# Editing an antibody against ThiS

The target is the thiamine biosynthesis protein ThiS from Chlorobiaceae.

Target sequence: MITITLNGRQREIQEGSTVEDILSIIGAEKQRVAVVVNENIVYPEKRGSVLLREKDQVEVLSFVAGG

Starting antibody Fv (heavy chain HC, light chain LC, each numbered sequentially): VH: EVQLVESGGGLVQPGGSLRLSCAASGFTIDYNSIHWVRQAPGKGLEWVASIILAIGDKSYADSVKGRFTISADTSKNTAYLQMNSLRAEDTAVYYCARWNGQYPNGGEPSDRLDYWGQGTLVTVSS VL: DIQMTQSPSSLSASVGDRVTITCRASQSISNYLAWYQQKPGKAPKLLIYSASTLQSGVPSRFSGSRSGTDFTLTISSLQPEDFATYYCQQSDELPLTFGQGTKVEIK

A model of the two together, with the target as the first chain:
Amino acid sequence: MITITLNGRQREIQEGSTVEDILSIIGAEKQRVAVVVNENIVYPEKRGSVLLREKDQVEVLSFVAGG
Amino acid sequence: EVQLVESGGGLVQPGGSLRLSCAASGFTIDYNSIHWVRQAPGKGLEWVASIILAIGDKSYADSVKGRFTISADTSKNTAYLQMNSLRAEDTAVYYCARWNGQYPNGGEPSDRLDYWGQGTLVTVSS
Amino acid sequence: DIQMTQSPSSLSASVGDRVTITCRASQSISNYLAWYQQKPGKAPKLLIYSASTLQSGVPSRFSGSRSGTDFTLTISSLQPEDFATYYCQQSDELPLTFGQGTKVEIK
């Protein structure tokens, strides 16, 4: 298990988790969101390949749903 | 400090064009969506368009689809609203506003337009 | 599109009065509702989001509540600087839609 900060709160996740895995855990996988890891945007096409590490700072930003 | 400054408004004839700018400072537009909201003189607020750079998405109100185009230039931290085929009913003060929100992590939604520019007046008249 | 029906259209009140403004959504929007204050010649200013969460720097005399699709903005003791027009806005889906506004005037 590793510890990350997700939207300002600490969260324990399994070592080897990707950005896509975190989105699935919080229910955001198919939602209109932006993901920022350590001040870098992780675009949708990269989310399955970007690994999260101990103490990563992750922000998941939401946008209004398109109807 | 977060600021948004609109510019590019003016007087145009029906059928004319204008390009509005929304210069942002104190945050980067790469992470946030930018919305244009307009207010006709003495009237209420009407949403016009939005751009979400982080996912490459643009949306428009039905009243402006096909005539208005939203865009952004990240190197200038500026969003734009290109307005073509202008009509008298497009006369309004145009505001840009920053969308802010975090996806819920067990909490309540936080989505809102938290900062607005001062507005720029567009008058469409013969 | 989600219609926001705001009432009253205007009201007159005295400093110190308790003022209540209501807004009804045409469908469920959960807590995706914000309230804005607008003074003449100025941009809207965010007061409340998520139905009841006070924006930073907004005085505590402002509060919001929800009952189903009915939302209420309350000013517990009206101050001279609170004379303005107030708008509700749903943020559940595009297009973003606003109530028609409530003008609060000095009595």
């Amino acid at each position: 298990m590793i510890t990350i900060t997700l939207n300002g709160r600490q969260r324990e996740i399994q070592e080897g988790s990707t950005v896509e895995d975190i989105l699935s855990i919080i229910g955001a996988e198919k939602q209109r969101v932006a993901v920022v890891v350590n001040e870098n945007i992780v675009y949708p096409e990269k989310r399955g390949s970007v690994l999260l590490r101990e103490k990563d700072q992750v922000e998941v930003l939401s946008f209004v749903a398109g109807g | 400090e977060v600021q948004l400054v609109e510019s590019g408004g003016g007087l145009v004839q029906p059928g004319g064009s204008l390009r509005l700018s929304c210069a942002a400072s104190g945050f980067t537009i790469d992470y946030n969506s930018i919305h244009w909201v307009r207010q006709a003189p003495g009237k209420g607020l009407e949403w016009v368009a939005s751009i979400i750079l982080a996912i490459g998405d643009k949306s428009y109100a039905d009243s402006v689809k096909g005539r208005f185009t939203i865009s952004a230039d990240t190197s200038k931290n500026t969003a734009y609203l290109q307005m073509n085929s202008l009509r008298a009913e497009d006369t309004a003060v145009y505001y840009c506003a920053r969308w802010n929100g975090q996806y819920p992590n067990g909490g309540e939604p936080s989505d809102r337009l938290d900062y607005w520019g001062q507005g720029t007046l567009v008058t469409v008249s013969s | 599109d989600i219609q926001m029906t705001q009432s009253p259209s205007s009201l007159s009140a005295s400093v110190g009065d308790r003022v209540t403004i209501t807004c009804r959504a045409s469908q469920s929007i959960s807590n995706y509702l914000a309230w804005y204050q607008q003074k003449p010649g100025k941009a809207p200013k965010l007061l409340i989001y998520s139905a009841s969460t006070l924006q930073s720097g907004v005085p505590s005399r402002f509060s919001g509540s929800r009952s189903g699709t009915d939302f209420t903005l309350t000013i517990s003791s009206l101050q001279p600087e609170d004379f303005a027009t107030y708008y509700c806005q749903q943020s559940d889906e595009l297009p973003l839609t606003f109530g028609q506004g409530t003008k609060v005037e000095i009595k």

All structures and outcomes here are computed predictions, not measurements.

## HC S59T and Y103I

If HC S59T and Y103I were made, would binding suffer? Yes, predicted binding falls below that of the start, which remains the running best.

HC S59 has no steady contact. HC Y103, in CDR-H3, lies against target I26, G27, A28, Q31, V33, V60 and S62, with its hydroxyl bonded to the G27 backbone. Isoleucine lacks that reach, a plausible cause, but the variant cannot be placed confidently and neither edit is isolated.

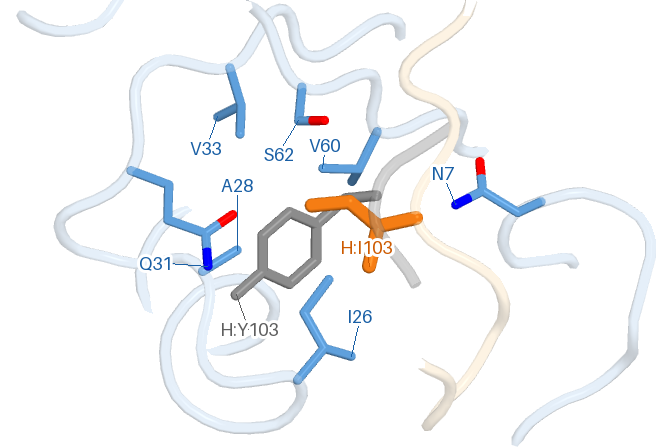
HC Y103I, with the old side chain gray, the new one orange, and target N7, I26, A28, Q31, V33, V60 and S62 blue. Each close-up shows one of several predicted models, with close polar atoms joined by dashes; the text counts only contacts that most of the models share.

## HC I55N

Where does HC I55N land relative to the running best? Below it in predicted binding, so the edit is dropped.

HC I55, in CDR-H2, rests against target R32. Polar asparagine may suit the arginine's hydrocarbon stem less well, though no reliable pose emerges to check this.

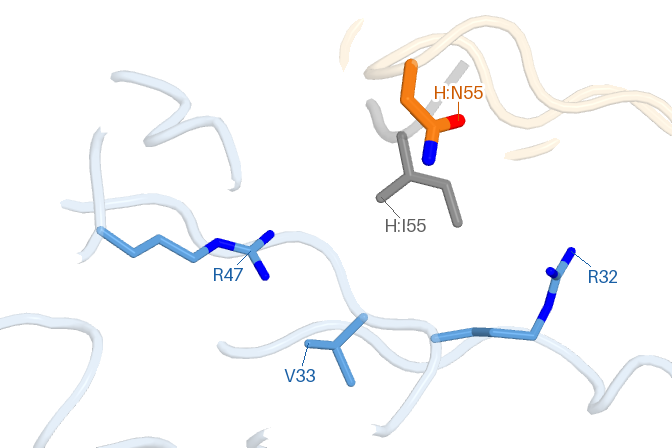
HC I55N laid onto the earlier design's pose, with target R32, V33 and R47.

## HC Y31R and I52F

Would HC Y31R and I52F tighten or loosen the grip on the target? Tighten it, by prediction, and both carry forward.

In CDR-H1, HC Y31 touches target V36 and I41 and hydrogen-bonds to the E39 backbone. Arginine keeps V36, reaches L61 and forms a salt bridge with E59. HC F52 retains the isoleucine's contact with target F63 and adds V33 and A34. Charge pairing and broader nonpolar cover may both help, despite lost hydrogen bonds to target R11 and A65.

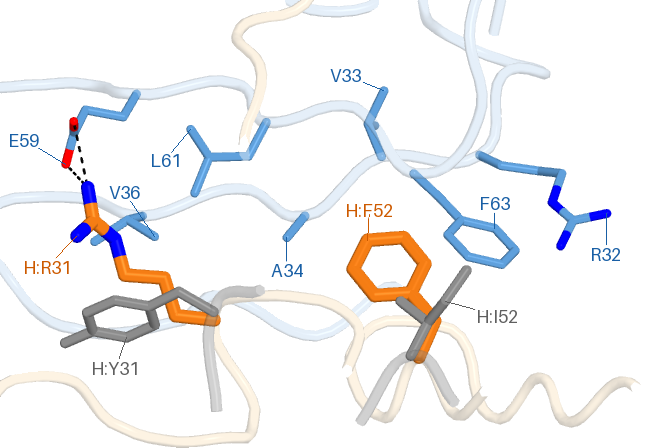
HC Y31R and I52F with target V33, A34, V36, E59, L61 and F63.

## HC R31K, L53Y, Y103L and LC L94V

Is the variant with HC R31K, L53Y, Y103L and LC L94V a poorer binder than the running best? Yes, it is predicted to be poorer and is discarded.

HC K31 pairs with target E39 instead of E59 and leaves V36 and L61. HC L53 only grazes target Y43, and its replacement finds no steady partner. HC L103 keeps just target V60, losing the tyrosine's hydrogen bonds, while LC V94 holds V64 but lets go of F63. Thinner packing probably matters, though no single edit can be blamed.

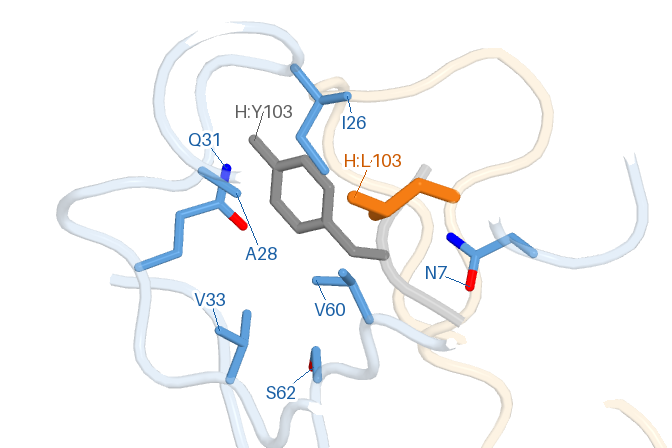
HC Y103L with target N7, I26, A28, Q31, V33, V60 and S62.

## HC D30E, N105D and LC D92Y, L94I

Would HC D30E and N105D with LC D92Y and L94I make a stronger or a weaker candidate? Stronger, the prediction suggests, and this becomes the running best.

HC N105 makes only glancing contacts, whereas aspartate forms a salt bridge with target R11 and touches I26. In CDR-L3, LC D92 skims the target's tail, while tyrosine lies along A65 and G66 with backbone hydrogen bonds to them. These gains are the likeliest contributors. HC E30 keeps target I41 but loses a hydrogen bond to Y43, and LC I94 preserves contact with F63 and V64.

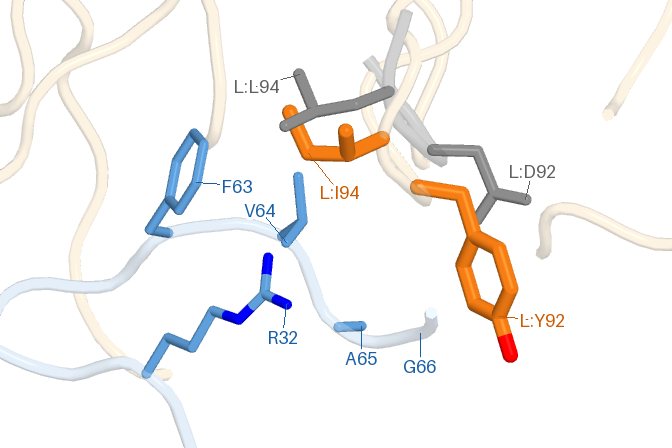
LC D92Y and L94I with target F63, V64, A65 and G66.

## HC A54V, Q102Y, Y103F and LC S91Y

If HC A54V, Q102Y, Y103F and LC S91Y were made, would binding suffer? Yes, predicted binding drops sharply, and none is kept.

HC V54 adds target I41 to A34. HC Y102 extends beyond target N7 to L61 and E59, hydrogen-bonding to the latter. HC F103 keeps the ring packing but has no hydroxyl for the target's I26 and G27 backbone. LC 91 remains marginal, while LC Y92 loses target A65. The lost hydrogen bonds may outweigh the added packing.

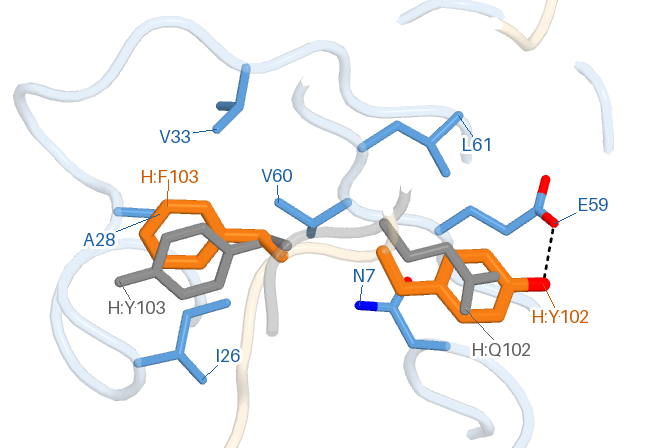
HC Y103F and Q102Y with target N7, I26, A28, V33, E59, V60 and L61.

## LC L96Y

Where does LC L96Y land relative to the running best? Far below it in predicted binding, so leucine stays.

LC L96 only brushes target V64, and tyrosine gains a hydrogen bond to the F63 backbone. Yet HC R31, H35 and F52 lose contact with target L61, F63 and V33, respectively. Other contacts form in CDR-H2, suggesting that the bulky ring shifts the fit across the interface.

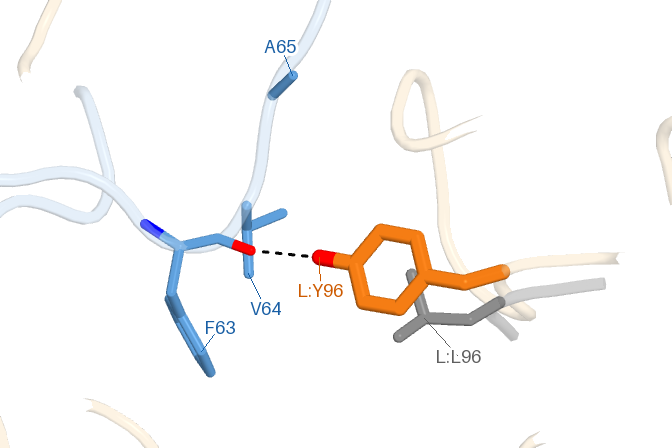
LC L96Y with target F63, V64 and A65.

## HC W99F, Q102F, Y103V and LC Y92D

Would HC W99F, Q102F, Y103V and LC Y92D tighten or loosen the grip? Loosen it greatly, by prediction, and all are dropped.

HC F99 still covers target F63 and V64 but cannot make tryptophan's hydrogen bond to the S62 backbone. HC V103 falls short of target I26, A28 and Q31, and LC D92 gives up the backbone bonds to A65 and G66. HC F102 adds target E59 and L61, apparently too little to offset these losses.

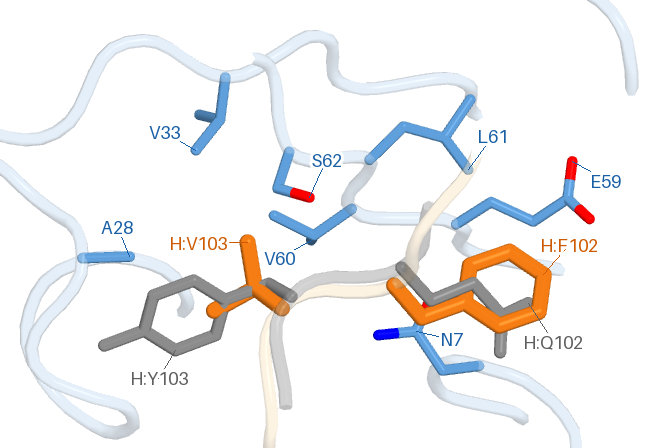
HC Y103V and Q102F with target N7, A28, V33, E59, V60, L61 and S62.

## HC G101Y and Y103E

Is the HC G101Y and Y103E variant a poorer binder than the running best? Yes, far poorer by prediction, and it is set aside.

HC G101 bonds to target S62 through its backbone, a close approach that a ring could obstruct. Glutamate at HC 103 would bring charge to a largely nonpolar patch around target I26, V33 and V60. Both explanations are tentative, since the variant has no dependable pose.

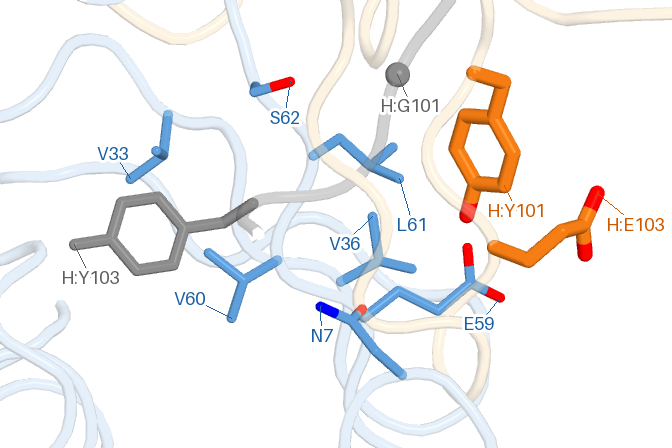
HC Y103E and G101Y laid onto the earlier design's pose, with target N7, V33, V36, E59, V60, L61 and S62.

## HC A54G and D57E

Would HC A54G and D57E make a stronger or a weaker candidate? Neither, it seems: predicted binding is about equal, and the running best stands.

HC D57 now scarcely reaches target R32, while the longer glutamate lies against it and forms a salt bridge. Glycine at HC 54 gives up alanine's packing against target A34. The gain and loss may cancel.

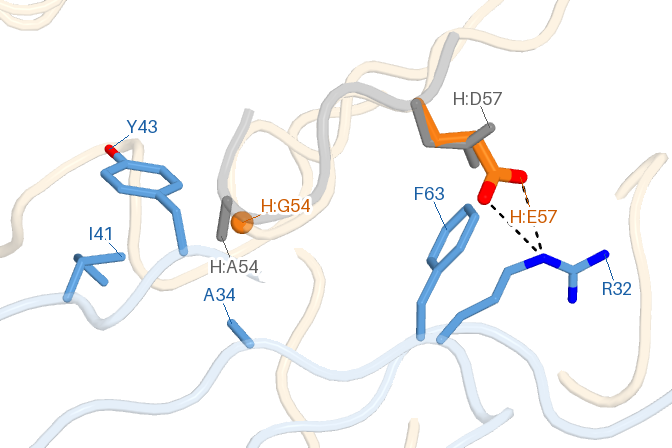
HC A54G and D57E with target R32, A34, I41, Y43 and F63.

## HC D111Y

If HC D111Y were made, would binding suffer? Yes, predicted binding suffers badly, so aspartate stays.

Both residues hydrogen-bond to target S62, and tyrosine also touches V64. Elsewhere, HC F52 loses target V33 and HC Y103 loses its bond to the I26 backbone. The ring may disturb how CDR-H3 sits, but the contacts hardly explain so large a drop.

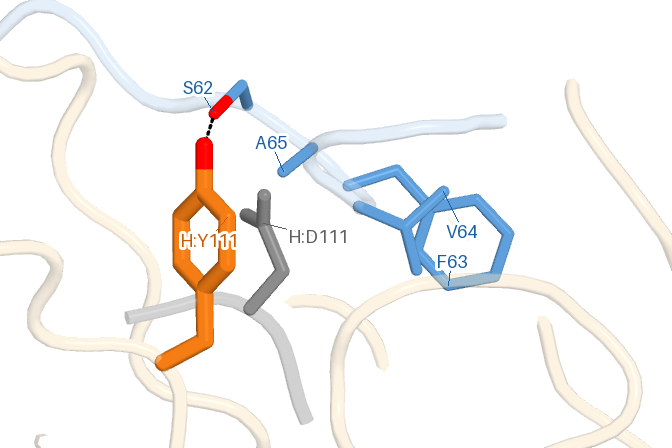
HC D111Y with target S62, F63, V64 and A65.

## HC D57E

Where does HC D57E alone land relative to the running best? Above it in predicted binding, and it becomes the running best.

Glutamate again turns a faint contact with target R32 into packing and a salt bridge, probably because its extra methylene supplies the reach. Here HC A54 is retained, which suggests that A54G offsets this benefit in the paired trial.

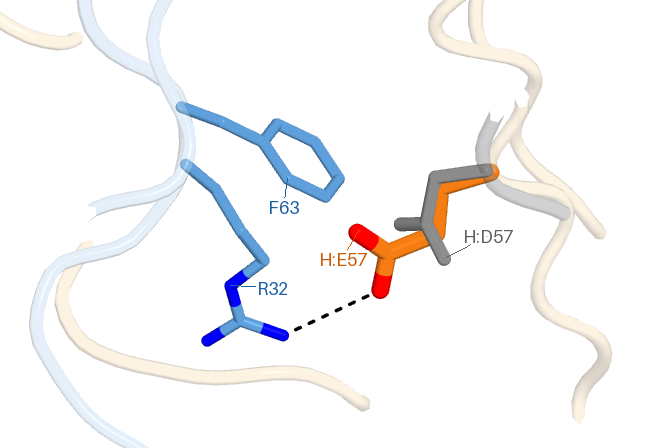
HC D57E with target R32 and F63.

## HC Y103V and D111Y

Would HC Y103V and D111Y tighten or loosen the grip? Loosen it markedly, by prediction, and neither is kept.

HC V103 preserves backbone bonds to target N7 and V60 but abandons the patch around I26, A28, Q31 and V33. HC Y111 trades the hydrogen bond to target S62 for packing against S62, V64 and A65. Since D111Y alone already brings a large predicted loss, valine's share is unclear.

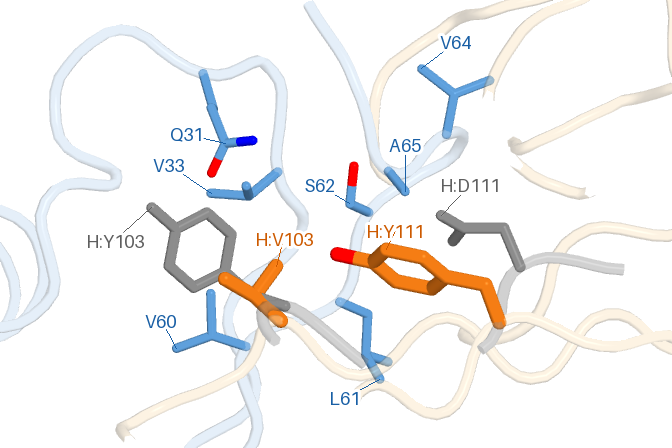
HC Y103V and D111Y with target Q31, V33, V60, L61, S62, V64 and A65.

## HC W99N and G101Q

Is the HC W99N and G101Q variant a poorer binder than the running best? Yes, it is predicted to be much poorer and is discarded.

HC W99 and G101 both hydrogen-bond to target S62, and the tryptophan covers F63 and V64. Asparagine removes that nonpolar surface, and glutamine could crowd the backbone pairing. The variant's placement is too uncertain to confirm either idea.

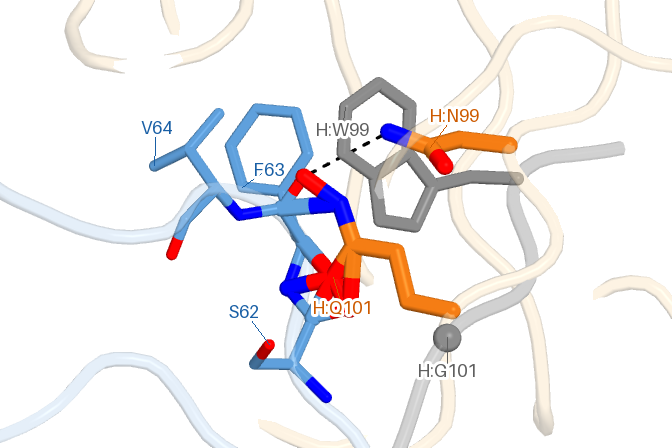
HC G101Q and W99N with target S62, F63 and V64.

## HC I55F

Would HC I55F make a stronger or a weaker candidate? Weaker, according to the prediction, so isoleucine stays.

Both side chains touch target R32 and P44, while HC Y103 loses its bond to the I26 backbone and gains packing against G27. These small shifts offer no clear explanation. With asparagine also faring worse, isoleucine's shape may matter as well as its nonpolar character.

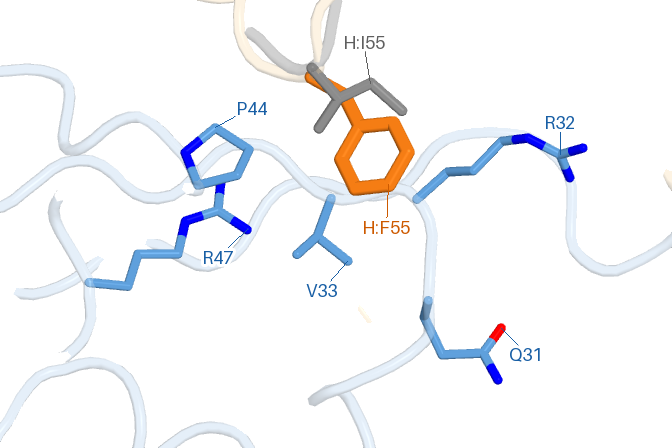
HC I55F with target Q31, R32, V33, P44 and R47.

## What does ThiS want from a binder?

The overall best carries HC D30E, Y31R, I52F, D57E and N105D with LC D92Y and L94I. It is predicted to bind far better than the start, with moderate confidence in its interface.

Final sequence: VH: EVQLVESGGGLVQPGGSLRLSCAASGFTIERNSIHWVRQAPGKGLEWVASIFLAIGEKSYADSVKGRFTISADTSKNTAYLQMNSLRAEDTAVYYCARWNGQYPDGGEPSDRLDYWGQGTLVTVSS VL: DIQMTQSPSSLSASVGDRVTITCRASQSISNYLAWYQQKPGKAPKLLIYSASTLQSGVPSRFSGSRSGTDFTLTISSLQPEDFATYYCQQSYEIPLTFGQGTKVEIK

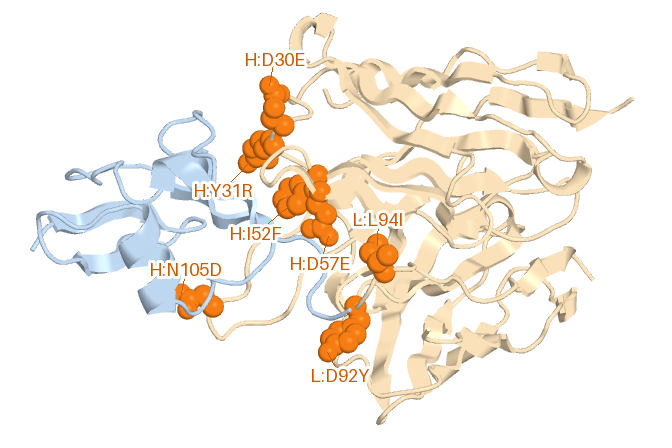
The final complex, with the target pale blue, the binder pale orange and side chains that differ from the start as orange spheres.

The predictions favor nonpolar cover for target F63 and V64, supplied by HC W99, HC F52 and LC I94, with LC Y92 along the A65–G66 tail. They favor glycine at HC 101 and aspartate at HC 111 beside target S62. At HC 103 they favor tyrosine, whose ring packs near target V33 and V60 while its hydroxyl reaches the I26–G27 backbone. Every variant replacing it fares worse, although each carries other edits.

Around this core, the predictions favor complementary charges: HC R31 for target E59, HC D105 for R11 and HC E57 for R32, with only the last tested alone. They also prefer alanine at HC 54 and isoleucine at HC 55.

They disfavor shrinking HC W99 or Y103, enlarging HC G101, and placing aromatic rings at HC 55, HC 111 or LC 96, even where a ring adds a contact.